# Designing a minibinder against a PqqD family chaperone

The target is a lasso peptide biosynthesis PqqD family chaperone from Actinomycetes.

Target sequence: MIVRLRSTVTIADTEDGVVLLDRRTGRYFQLNVTGSQILRTLLDGSTIDAAVTALTASHGIGQDRARADVGKLIDRLSRARLVAVS

Starting binder sequence: MPAFEELRAADLKNAEEVEEFLREMVERMKRRKARFGASKAEYERVARFLVDFIEAQVKFTGKEELEEELLRAAERLLKEI

Folding the sequences together gives this model.
Amino acid sequence: MIVRLRSTVTIADTEDGVVLLDRRTGRYFQLNVTGSQILRTLLDGSTIDAAVTALTASHGIGQDRARADVGKLIDRLSRARLVAVS
Amino acid sequence: MPAFEELRAADLKNAEEVEEFLREMVERMKRRKARFGASKAEYERVARFLVDFIEAQVKFTGKEELEEELLRAAERLLKEI
């Protein structure tokens, strides 16, 4: 599985996390620290398993919860047309 | 624990509201730089984000007369980083 930003999306890093602008609609989105970590890991080409492992290590949550959070983020970003999953 | 939230883009009803958004983004980047450092690439991504944000707001509001003023404001603010 490969996750990448759609070509219409502009990304930036800030102190509070990642922001995404969808140039198609003019809307922008703020990710929190956890969501930003997940997205950065996936955009680096890491597997979902690697993103889950990193999240459990950083935030002290169980693997099942981390896997659910990663899956939910990917689903929400995909439904919002911000990322493509192949 | 929601990992992301759609923030509503400021309407381009006036230059002041959009400039306030630009200033907030620049301040957040300045704080990131102070805490973690920043690469040239990170700076360039913030600059591009501000430009793209201005262009999108102009496109969707039709207030093309504000674009140059807002781009100049963004350039000024980016020099603070």

Every structure and every effect on binding described here is computed rather than measured.

## The binder's strand and charged surface

The first variant combines E6Q and R31Y, and scores far below the starting design, which remains the reference. On the binder's strand, E6 forms a salt bridge with target R27 and lies against F29, whereas Q6 only grazes target Y28. In helix 1, Y31 still meets target E15 but cannot pair with its charge. Either lost salt bridge could explain the drop.

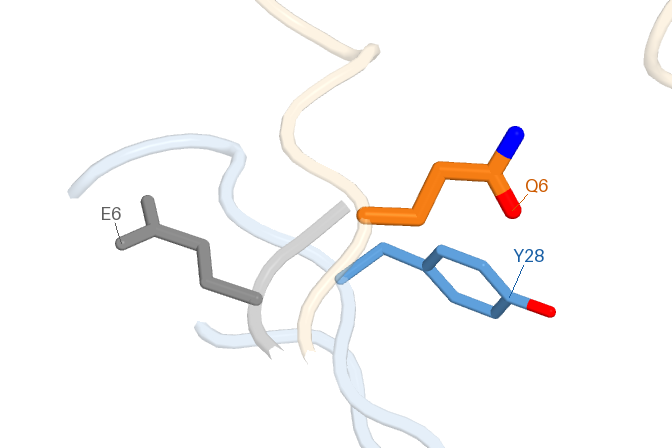
E6Q near target Y28, with the old binder laid onto the new pose, the old side chain gray, the new one orange and the target blue. Each close-up shows one of several predicted models, with close polar atoms joined by dashes; the text counts only contacts that most of the models share.

A9Q with R32Y ranks about level with the reference and is not kept. Q9 loosens the binder loop's contact with target Y28. Y32 covers target D13, T14 and E15 as the arginine does, without putting a positive charge near target R40, so arginine seems dispensable here.

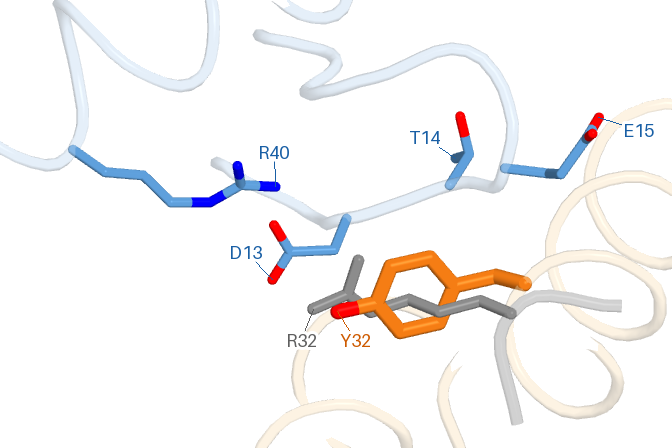
R32Y beside target D13, T14, E15 and R40.

The variant carrying M1R and R32N is expected to be a much weaker binder. M1 rests against target R65 and D69, and arginine replaces that packing with a like charge beside R65. The shorter N32 hydrogen-bonds to the backbone of target E15 but lets go of D13 and T14. Repulsion at the terminus is a plausible cause, though not an isolated one.

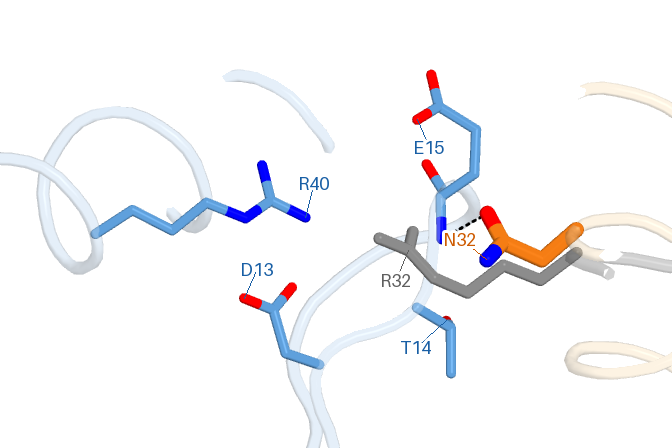
R32N with target D13 through E15 and R40.

Pairing A3I with L7V leaves the rank essentially unchanged, and the reference stands. I3 keeps the backbone hydrogen bond to target N32 and also reaches D69. V7 preserves the strand's pairing with target Y28 but loses Q30. A gain and a loss may be cancelling.

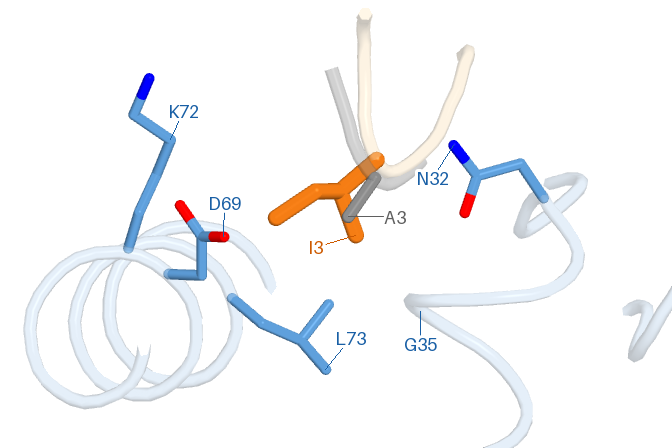
A3I among target N32, G35, D69, K72 and L73.

## The helices against the target's strands

With R8I and R45F, the binder ranks far lower. Strand position 8 hardly engages the target with either side chain. In helix 2, however, R45 forms a salt bridge with target D13, and phenylalanine finds no lasting contact in its place, making this substitution the likelier cause.

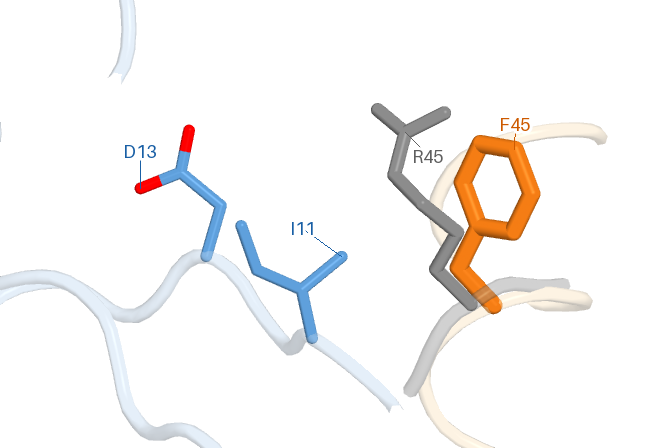
R45F near target I11 and D13.

M25S together with R48S scores far below the reference. M25 in helix 1 covers target V19, a hydrophobic contact that a small polar serine does not maintain, while R48 has only a glancing contact with target T10 to lose. Backbone hydrogen bonds to target Q30 and N32 also disappear, suggesting that the disturbance spreads to the binder's strand.

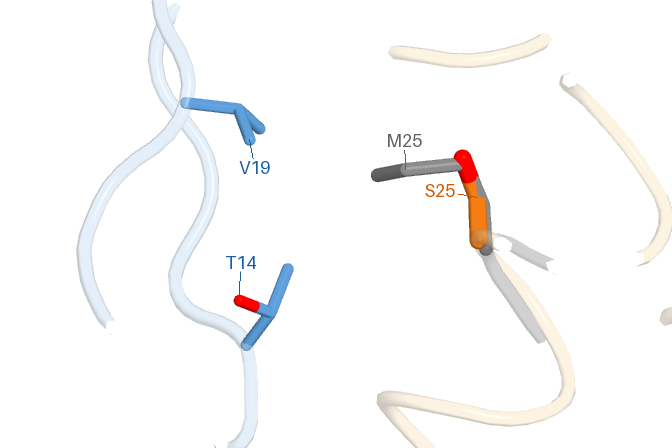
M25S opposite target T14 and V19.

## The N-terminal loop

A3L with M29F ranks higher and becomes the reference. Leucine retains the backbone bond to target N32 and extends to T34, G35 and D69, covering surface that alanine does not reach. Binder position 29 only skims target D13 before and after. The new contacts point to L3, although F29 could contribute from within the binder.

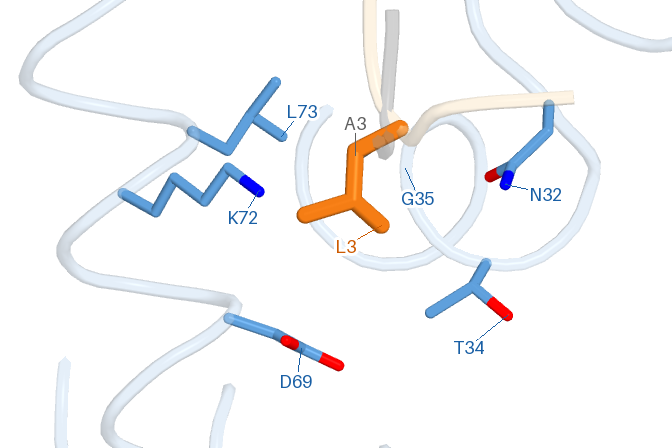
A3L with target N32, T34, G35 and D69.

Adding L3M and Q57F gives what is expected to be a stronger binder again, and both are carried into the new reference. M3 exchanges target T34 for L73, a hydrophobic partner suited to its long, flexible side chain. F57 in helix 2 has no persistent target contact, so any contribution is presumably indirect. Binder A9 also gains a backbone hydrogen bond to target G26, extending the strand pairing.

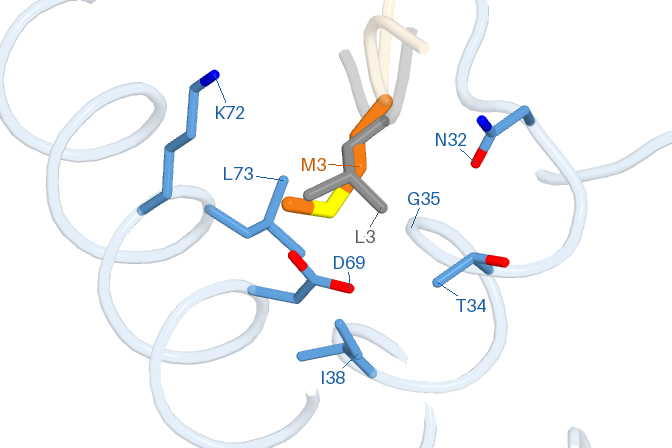
L3M among target N32, T34, G35, D69 and L73.

## The aromatic face and the strand's end

Replacing two helix 2 rings, through F49V and F53V, ranks far worse. F49 spans target T10, A12, V19 and L21, but valine reaches only T10 and A12. V53 keeps target L21 and loses Y28. Hydrophobic character alone appears insufficient, as this face seems to need bulk and reach. Valine's poor fit to helices may add to the cost.

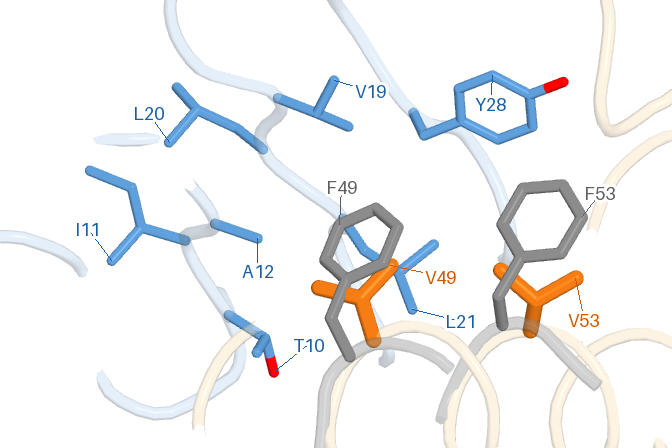
F49V and F53V over target T10, A12, V19, L21 and Y28.

R8V plus E42R scores below the reference. Each removes a like-charge pairing, binder R8 with target R27 and binder E42 with target D13, and V8 now leans against R27. These local changes do not explain the outcome. Losses elsewhere may matter, including binder F4's contact with target L73 and binder R28's hydrogen bond to target Q30.

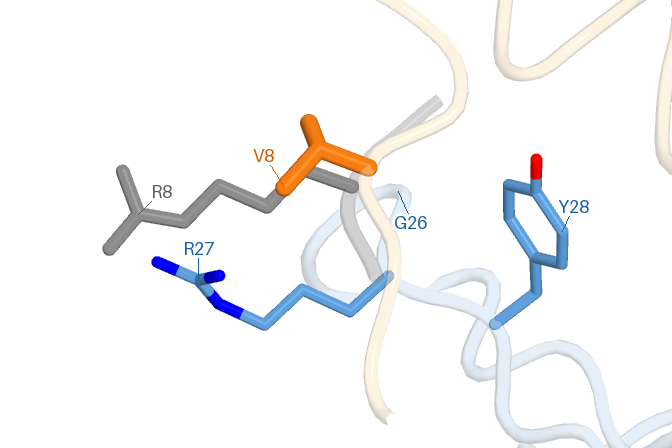
R8V beside target G26, R27 and Y28.

F49L and F60R together are expected to make a weaker binder. Leucine retains target T10, A12 and L21 but, like valine, misses V19. Farther along helix 2, F60 lies across target R24, T25 and G26, where arginine only brushes T25. Both substitutions reduce coverage, and either could be responsible.

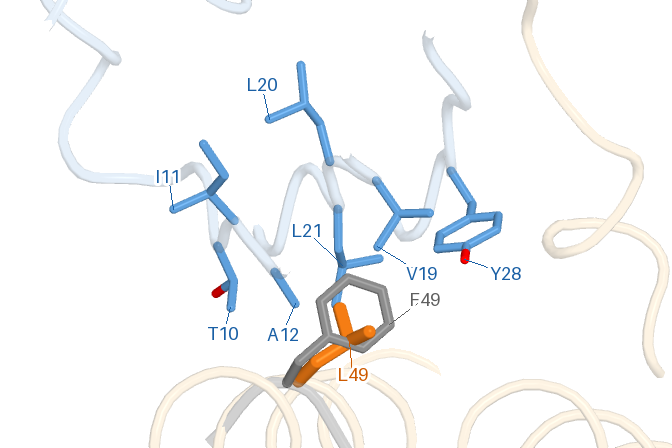
F49L over target T10, A12, V19 and L21.

The A9P and R32N variant ranks lower. Proline touches target L21 and G26, but it has no amide hydrogen, and the backbone bond to G26 is lost. N32 keeps target T14 and E15 while releasing D13. Binder M3 also slips from target G35 and D69, so the proline may be unsettling the whole N-terminal segment.

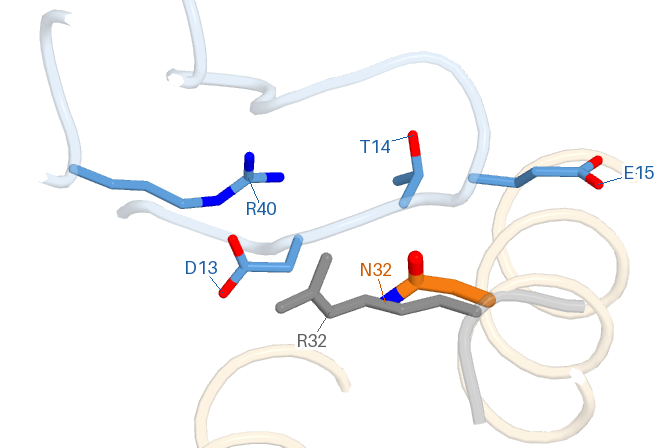
R32N facing target D13, T14, E15 and R40.

## The target's helical patch and acidic stretch

M3L with R35H scores about the same as the reference and is not adopted. This time leucine reaches target L73, along with T34 and K72, which cautions against crediting the earlier gain to methionine alone. In helix 1, H35 replaces a salt bridge to target E15 with a hydrogen bond, preserving a polar link.

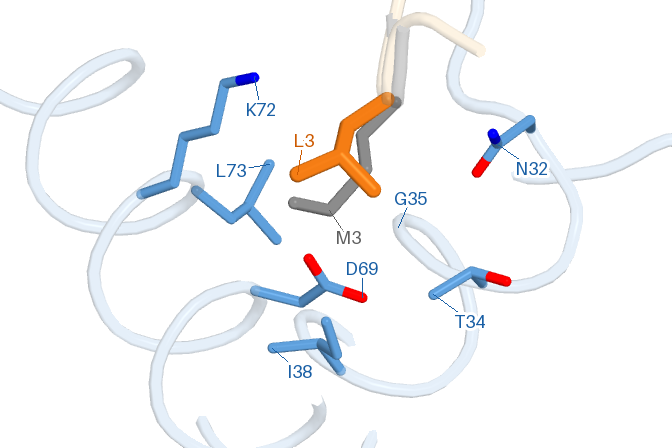
M3L among target N32, T34, K72 and L73.

Combining E6D and R45E ranks worse. The shorter D6 still holds the salt bridge to target R27 and the contact with F29, though it packs less against R27. E45 reverses the charge that paired with target D13 and loses that bridge. As with R45F, the result suggests that a positive charge is useful here, even though binder R32 now pairs with D13.

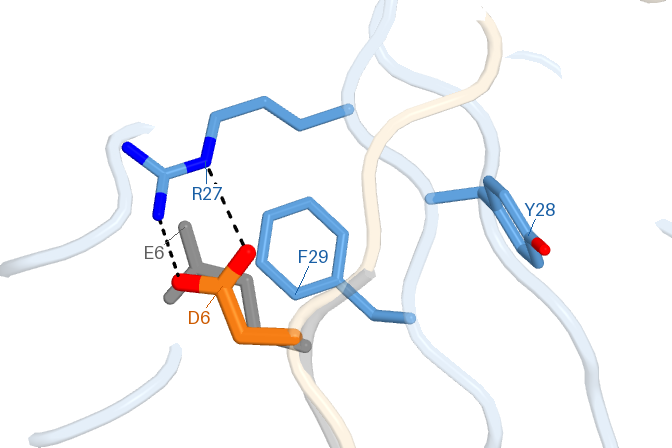
E6D beside target R27, Y28 and F29.

F4V and F21L produce no appreciable change in rank, so the reference stays. On the strand, V4 keeps target F29, L31, R76 and L77, losing only L73, while L21 in helix 1 still meets target Y28. These binder positions appear to accept smaller hydrophobic residues more readily than the aromatic positions of helix 2.

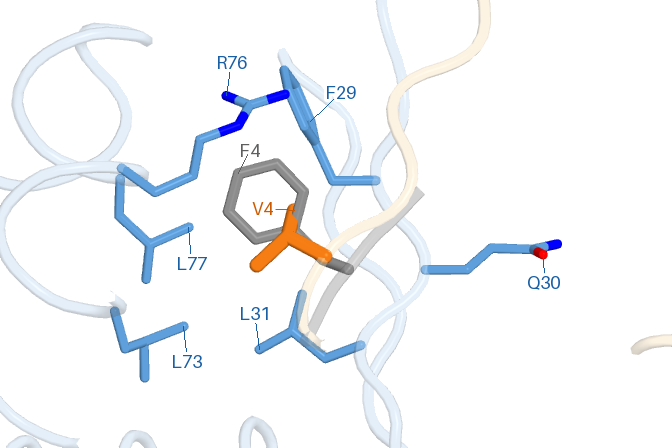
F4V against target F29, L31, L73, R76 and L77.

R32N, now paired with V46Y, ranks on a par with the reference and is not retained. N32 touches target T14 and hydrogen-bonds to the E15 backbone, while Y46 in helix 2 makes no stable target contact. Unless tyrosine compensates, asparagine is tolerated, which shifts suspicion for the earlier R32N drops toward M1R and A9P.

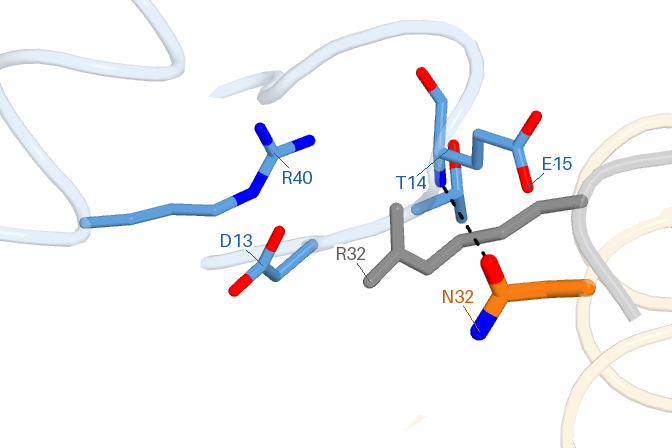
R32N next to target D13, T14, E15 and R40.

M1L with M3Y also scores about level, leaving the reference in place. Binder position 1 stays at the fringe of the interface. Y3 keeps the backbone bond to target N32, lies against K72 and L73, and hydrogen-bonds to D69. The site seems to have room for a ring, but the added polar contact brings no evident benefit.

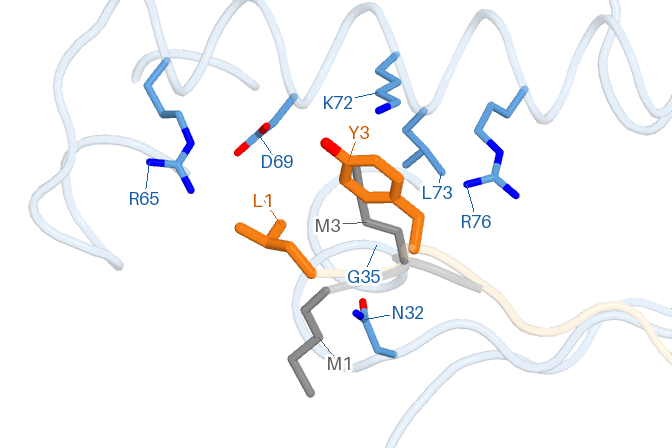
M3Y and M1L near target N32, R65, D69, K72 and L73.

## The whole interface

The best design is the variant made with L3M and Q57F. It differs from the start by A3M, M29F and Q57F, ranks far higher, and has a confidently predicted interface.

Final binder sequence: MPMFEELRAADLKNAEEVEEFLREMVERFKRRKARFGASKAEYERVARFLVDFIEAFVKFTGKEELEEELLRAAERLLKEI

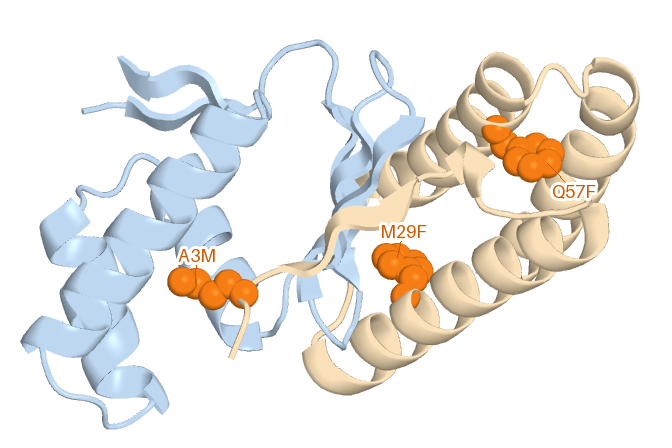
The final complex, with the target pale blue, the binder pale orange and the side chains that differ from the start as orange spheres.

The predictions favor a binder whose N-terminal segment pairs its backbone with target G26, Y28, Q30 and N32. Binder position 3 appears to suit a large side chain reaching target D69 and L73, with methionine, leucine and tyrosine variants ranking similarly. Binder positions 4 and 21 make hydrophobic contacts but need not be aromatic.

Over the target's strands, the predictions favor bulky hydrophobic coverage from binder M25, F49, F53 and F60. Around this patch they favor complementary charges, particularly binder E6 against target R27 and binder R45 against target D13. Binder R28 and R31 engage the target's acidic E15 and D16 loop, while binder positions 32 and 35 look more permissive.

The changes to avoid are shrinking that hydrophobic face, removing the charge at binder positions 6, 31 or 45, placing arginine at position 1 beside target R65, and putting proline at position 9. Because every variant carries paired substitutions, each of these preferences remains an inference.